A tyrosine stands out from a strand of the target, a thioesterase domain-containing protein from Betaproteobacteria, in a site made of strands and adjoining loops. Facing it is a helical minibinder of 91 residues. Every structure and binding effect here is inferred by computation, and none has been measured.

Target sequence: MKHLQAELAQPKQDFFGTHIPLMQHLGLQTVSSTEQEVITFLPWQACNANSRADVHGGTLMAILDFTLSAAARAQRPGSGMATIDMNSQFLLPARGDVWFKAQCLYLEGDTAYCEGGGYDEKERLLVKAAATFRVVRGS

Starting binder: SARLQAVMFESQIRLLGELLQYMKDNLDDPDAMASLTRTADFAEAQAQAKKQAFFARRKEADFDPGKFRELEGRFGRAQEEKARIIAEFNQ

The two are predicted to dock like this:
């Protein structure tokens, strides 16, 4: 039966070395990953916006959770990151394309702390986030 | 740890600083100023809470009194800048 092999051959988008179906579904694009900073990009899409054309806050938080955890993984390749807590502050409406930037500010033992934000094309901070992760073994 | 609390406090100070810049850029827009002011009030309260959390760990081995004084000074200057911006808006 060959149709199973065809399904296994379907392309999937890589997010800094990891397949993340939710990020692919949301339309996220990876831009860069270094030990100093991780950058991702969300083009505006109607499916991610409310009736005012603002990107949903939940969408922004989902992307920030990934982007912040990627910043921690950039300093500890091969490790996983389990979110302990995350907070965000929504400062301005997200009415267009959004760039996300994150940095890992603390990584000692099994604890990482990252901060990041979402920015518009004029580099205004639209949403700020910070998160604590437990460093776990990679699978 | 006290070092982690210092990092968190510094992060909140940076957020407040970015908000103050947006307020300065929107002084002639009363609706934007009202919204940004409420957000900056919240961010200031969060920075104050992080300051207190950092100081609460002052007996831990990794507590750096010099770092606490540095961040306390930066936060105080941000609070003064916020007051100046609000005063300018109300003139």
């Amino acid at each position: 039966m060959k149709h199973l092999q065809a399904e296994l051959a379907q392309p999937k988008q890589d997010f800094f070395g990891t397949h993340i179906p939710l990020m692919q579904h949301l339309g996220l694009q990876t831009v860069s990953s270094t030990e100093q900073e991780v950058i991702t990009f969300l083009p505006w899409q109607a499916c991610n916006a409310n009736s005012r054309a603002d990107v949903h806050g939940g969408t922004l938080m989902a992307i920030l959770d990934f982007t912040l955890s990627a910043a921690a993984r950039a300093q500890r390749p091969g490790s996983g990151m389990a979110t302990i807590d995350m907070n965000s502050q929504f400062l301005l409406p997200a009415r267009g394309d959004v760039w996300f930037k994150a940095q890992c500010l603390y990584l000692e033992g099994d604890t990482a702390y990252c901060e990041g934000g979402g920015y518009d094309e004029k580099e205004r901070l639209l949403v700020k986030a910070a998160a604590t992760f437990r460093v776990v073994r990679g699978s | 740890s006290a070092r982690l609390q210092a990092v968190m406090f510094e992060s909140q100070i940076r957020l407040l600083g970015e908000l103050l810049q947006y307020m300065k850029d929107n002084l002639d827009d009363p609706d934007a100023m009202a919204s940004l002011t409420r957000t900056a009030d919240f961010a200031e309260a969060q920075a104050q809470a992080k300051k207190q959390a950092f100081f609460a760990r002052r007996k831990e081995a990794d507590f750096d009194p010099g770092k606490f004084r540095e961040l306390e000074g930066r936060f105080g200057r941000a609070q003064e800048e916020k007051a100046r911006i609000i005063a300018e808006f109300n003139q």

That tyrosine is the target's Y113, and the binder's first helix rests L4, V7 and M8 against it. The same helix pairs R3 and R14 with target E108 and E115, while F42, on the second helix, leans on target Q89.

## Position 8

Is the interaction with the target likely to be reinforced by M8W? No, it is likely undermined. The binder's M8 lies against target Y113, whereas the tryptophan cannot be placed reliably. Perhaps a flexible chain fits beside the tyrosine where a rigid double ring does not. The starting design remains the current lead.

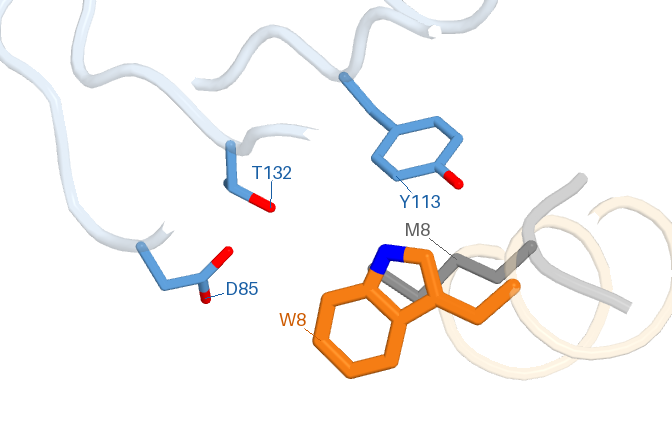
M8W, with the old side chain in gray, the new one in orange, and target D85, Y113 and T132 in blue. Each close-up shows one of several predicted models, with close polar atoms joined by dashes; the text goes by what most predictions agree on, which may be fewer bonds.

## Position 39

Assuming the T39Q variant were built, would it be expected to beat the current lead at binding the target? Most likely, yes. On the second helix, threonine only grazes target L91, while glutamine brushes Q89 and F90 as well. Binder V7 also picks up target Y106. Longer reach may help, though such light contacts are a thin explanation. T39Q is carried forward.

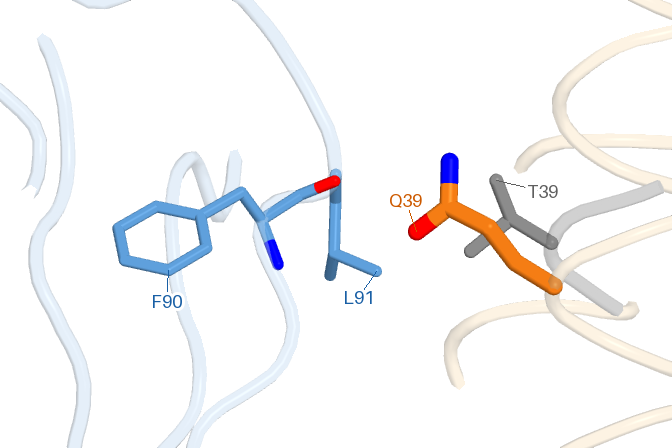
T39Q beside target F90 and L91.

## Position 19

Does L19I make the binder hold the target better? Yes, predicted binding goes up. Both isomers sit on the first helix against target L91, but binder Q39 now hydrogen bonds to target Q89, including through backbone. Isoleucine branches nearer the main chain, which may settle the helices into a better position for those bonds. L19I is kept.

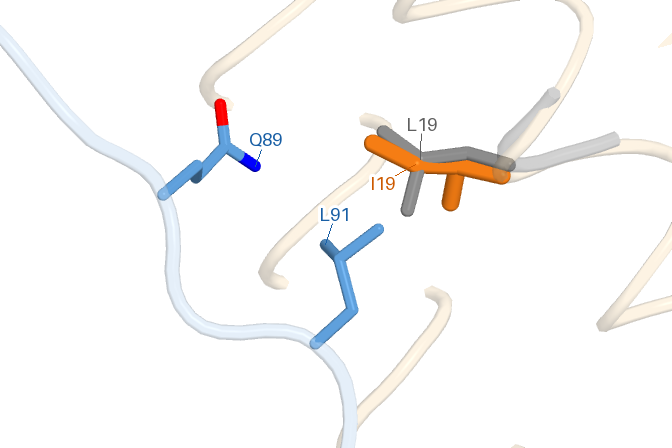
L19I with target Q89 and L91.

## Positions 8 and 15

Is M8L/L15F likely to strengthen the interaction? No, it is likely to weaken it greatly. In the current lead, M8 touches target Y113 and L15 touches target Q89 and K128. Neither replacement has a dependable modelled position, so the contacts offer no explanation, and we cannot divide the blame between these first-helix substitutions. Both are dropped.

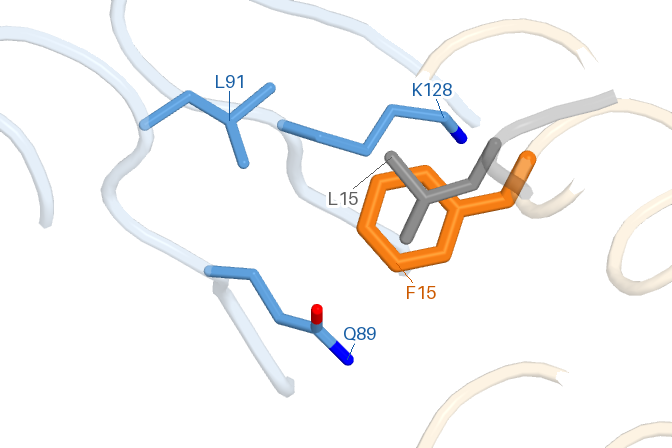
L15F near target Q89, L91 and K128.

## Position 35

If we built the S35H variant, would it be expected to outbind the current lead? Most likely it would. Serine, on the second helix, makes no lasting contact with the target. Histidine reaches the backbone of target F90 and L91 and hydrogen bonds there. Its longer polar side chain plausibly spans a gap that serine cannot. S35H joins the current lead.

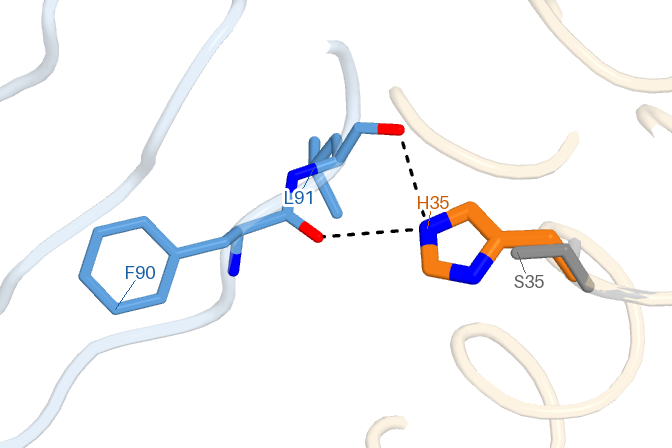
S35H alongside target F90 and L91.

## Position 3

Does R3K improve binding? No, it is predicted to stay about the same. Near the start of the first helix, lysine preserves arginine's salt bridge to target E108 and its contact with Y106, and also rests against E108. Either long, positive side chain seems to serve, and R3 stays.

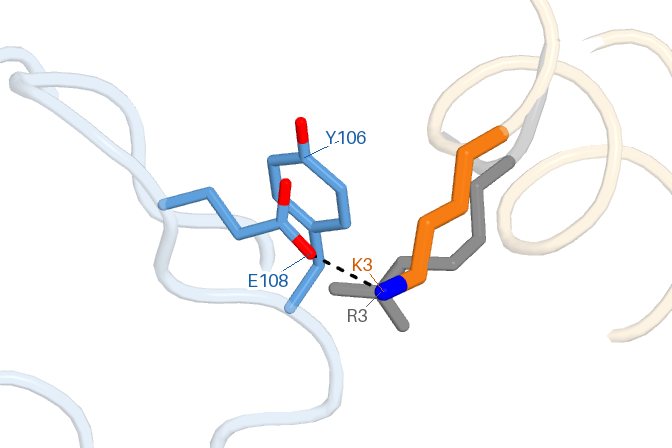
R3K with target Y106 and E108.

## Position 43

Should we expect A43I to reinforce the interface? No, it probably undermines it. On the second helix, alanine hardly reaches target Q89, and isoleucine presses against it. However, binder Q39 loses its backbone hydrogen bond to Q89, and binder V7 and E18 come away from target Y106 and L125. The added bulk may lever the binder out of position, so A43 is retained.

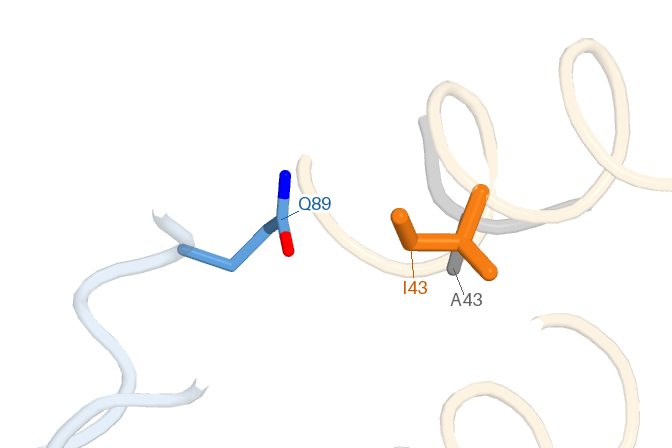
A43I next to target Q89.

## Position 39 again

Is a Q39W variant predicted to beat the current lead at binding the target? No, it is expected to fall far short. Tryptophan covers target Q89, F90 and L91 and hydrogen bonds to the F90 backbone. Gone are glutamine's bonds to Q89 and the bond from binder H35 to F90. Broader coverage apparently cannot repay the loss of that polar network. Q39 stays.

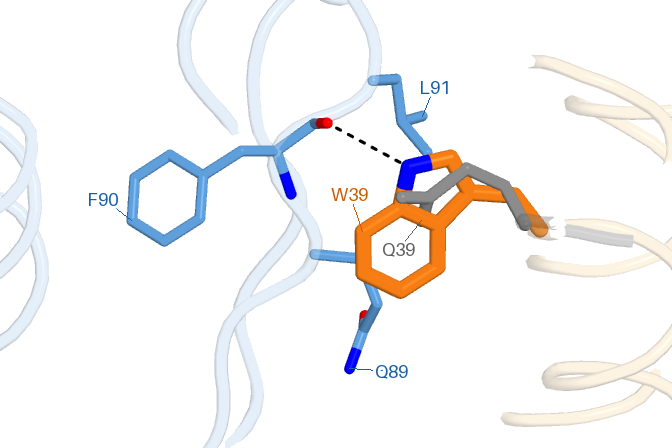
Q39W against target Q89, F90 and L91.

## Position 15 alone

Does L15W give the binder a better grip? No, computed binding is about the same. Leucine touches target Q89 and K128. Tryptophan adds N87, S88, A129 and A130 and a hydrogen bond to Q89, while binder V7 loses target Y113. Gains and losses may cancel, so a larger footprint need not mean a better design. L15 remains.

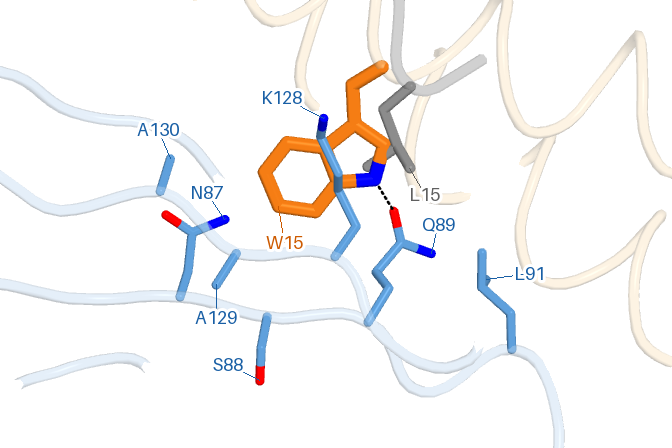
L15W among target N87, S88, Q89, L91, K128, A129 and A130.

## Position 22

Is the interaction likely to be reinforced by Y22F? No, it is likely left as is. Late in the first helix, tyrosine lies on target R124 and L125 and hydrogen bonds to the L125 backbone. Phenylalanine loses that bond, keeps the packing and adds target L92. Elsewhere, binder Q39 settles against Q89 and H35 loses its bond to F90. The hydroxyl appears dispensable, but the substitution is not adopted.

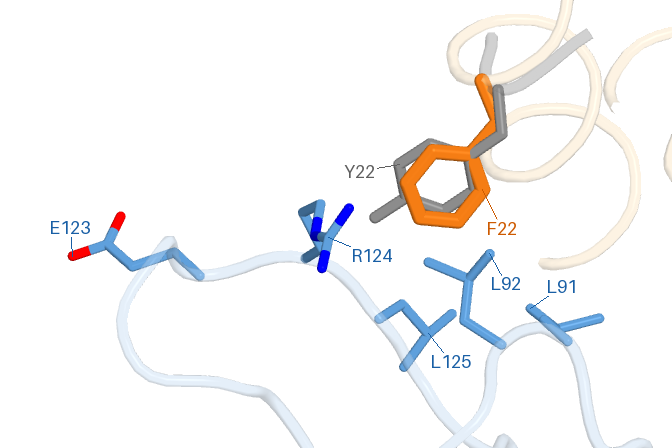
Y22F with target L91, L92, E123, R124 and L125.

## Position 18

Suppose we made E18Q: would it beat the current lead? Probably not; they would be even. Glutamate and glutamine, similar in shape, both reach from the first helix to target L125. The negative charge seems to contribute little in this setting, and E18 stays.

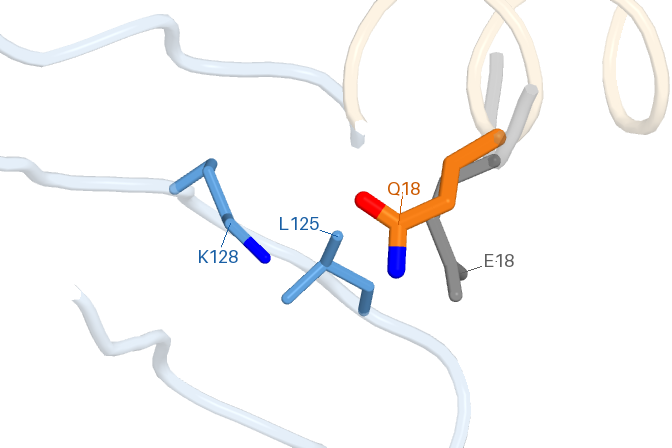
E18Q beside target L125 and K128.

## Position 4

Does L4Y help the binder bind? No, it is predicted to bind worse. Leucine nestles against target Y106 and Y113. Tyrosine keeps both, touches T111 and hydrogen bonds to T132, so the contacts alone do not explain the decline. Possibly a stiff, polar ring is costly to accommodate here. L4 is retained.

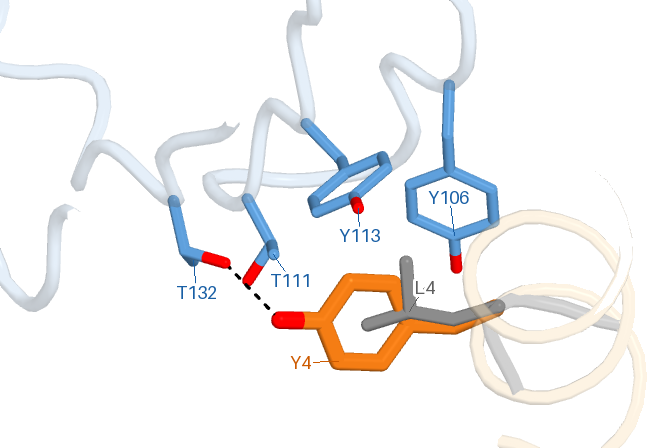
L4Y among target Y106, T111, Y113 and T132.

## Positions 22 and 42

Is Y22L/F42I likely to strengthen the interaction? Yes, likely by a large margin. Binder residue 22 leaves target R124 and L125 for L91, and binder H35 and L36 now close against L91 too. Residue 42 still meets target Q89, although binder L15 no longer does. Enclosing the hydrophobic L91 is an attractive explanation, but neither substitution can claim the credit alone. Both are carried forward.

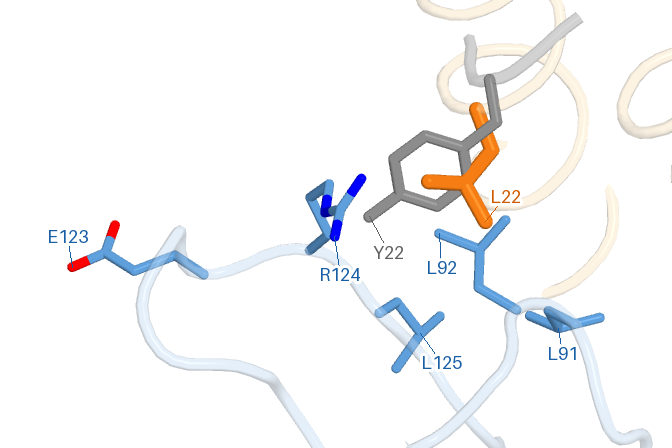
Y22L with target L91, L92, E123, R124 and L125.

## Position 19 again

Were the I19K variant built, would it outdo the current lead? Probably not; it would trail far behind. Lysine still touches target L91 and adds a hydrogen bond to Q89, which binder L15 also regains as a neighbour. But binder H35 loses its hold on F90 and L91, and binder E18 loses a salt bridge to target K128. A charge probably disrupts the nonpolar cluster around L91. I19 stays.

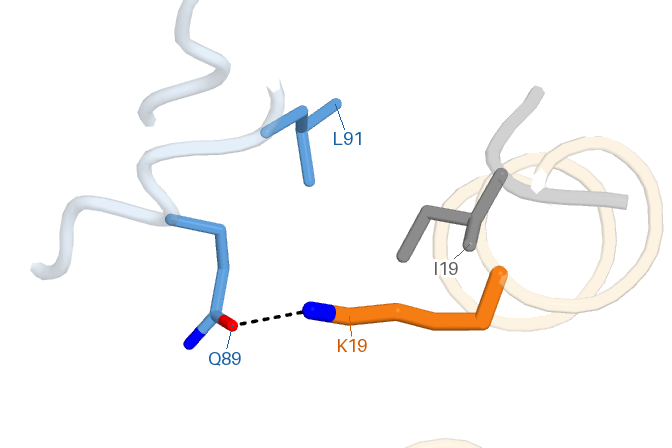
I19K near target Q89 and L91.

## Position 4 again

Does L4M tighten binding? No, modelled binding stays about level. Methionine keeps target Y106 and exchanges Y113 for T111. A pliable, nonpolar chain of roughly leucine's size seems an adequate substitute, and the current lead is unchanged.

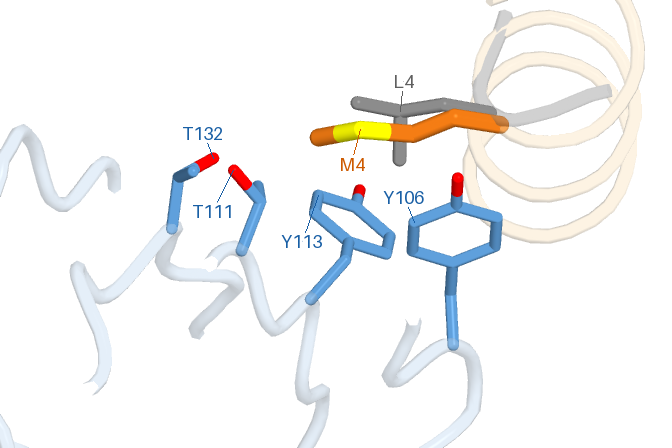
L4M with target Y106, T111, Y113 and T132.

## Positions 4 and 19

Should we expect L4A/I19T to reinforce the interaction? No, it is likely undermined. Alanine retains target Y106 but misses Y113, and threonine only skims target L91. New hydrogen bonds, from binder S11 to Y113 and binder Q39 to the F90 backbone, apparently fail to compensate. Thinner packing at either position could be responsible, and neither substitution is kept.

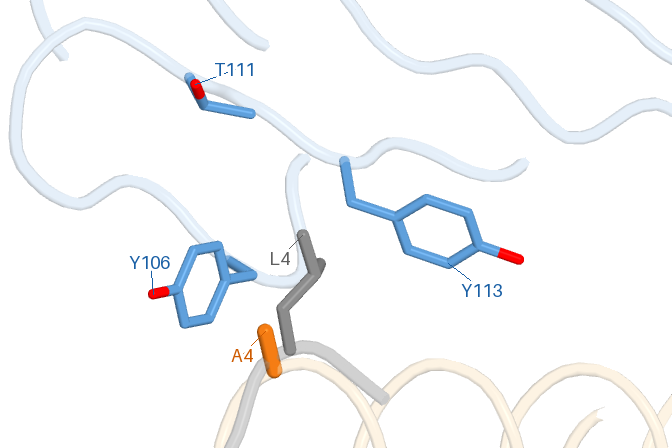
L4A beside target Y106, T111 and Y113.

## Position 18 again

Would an E18D variant be expected to surpass the current lead at binding? Probably not; the two would tie. Aspartate is shorter, yet it maintains both the contact with target L125 and the salt bridge to K128. The flexible lysine can presumably meet either acid. E18 remains.

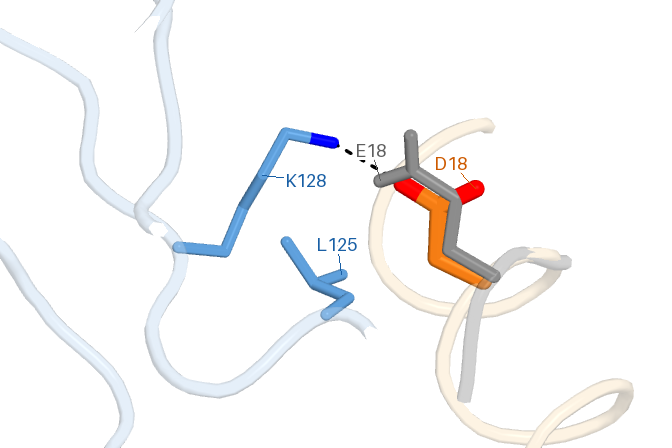
E18D with target L125 and K128.

## Position 54

Does F54V make for better binding? No, the prediction is about the same. Neither side chain at this second-helix position makes steady contact with the target, which probably explains the indifference. Binder S11 gains a hydrogen bond to target Y113 without evident benefit, and F54 stays.

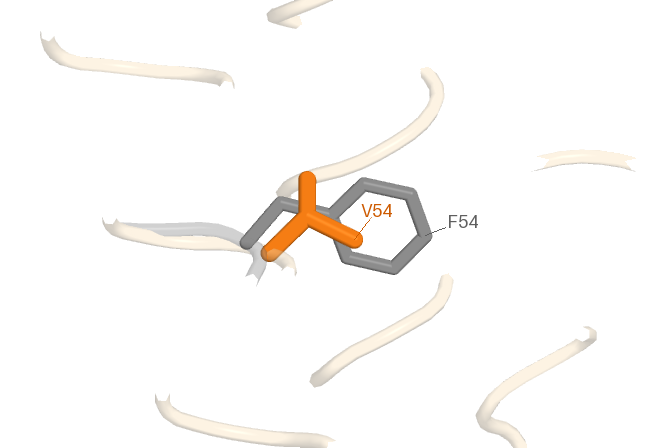
F54V, with no target residue close enough to be drawn.

## What the target wants

The best design overall carries L19I/Y22L/S35H/T39Q/F42I. It is predicted to bind far better than the start, and its interface is modelled with confidence.

Final binder: SARLQAVMFESQIRLLGEILQLMKDNLDDPDAMAHLTRQADIAEAQAQAKKQAFFARRKEADFDPGKFRELEGRFGRAQEEKARIIAEFNQ

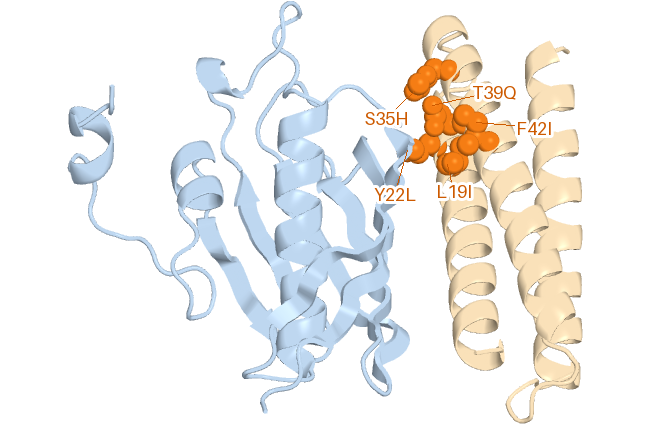
The final complex, with the target in pale blue, the binder in pale orange, and side chains that differ from the start as orange spheres.

So what do the predictions favor? Around target L91, they favor medium-sized aliphatic side chains: binder I19, L22 and L36, with I42 nearby on target Q89, remembering that L22 and I42 are only assessed together. Beside that cluster, they favor polar side chains long enough to hydrogen bond, with binder H35 reaching the F90 backbone and Q39 reaching Q89.

Over target Y106 and Y113, they favor moderate nonpolar residues: leucine or methionine at binder position 4, alongside V7 and M8. Arginine or lysine serves at position 3, opposite target E108. Binder S11 and R14 engage target E115, though neither is varied, and positions 18 and 54 tolerate the substitutions tried.

They disfavor large rings at binder positions 4, 8 and 39, added bulk at 43, and a positive charge at 19. Against this target, a new contact is expected to be worth little if it displaces the packing and hydrogen bonds around Q89, F90 and L91.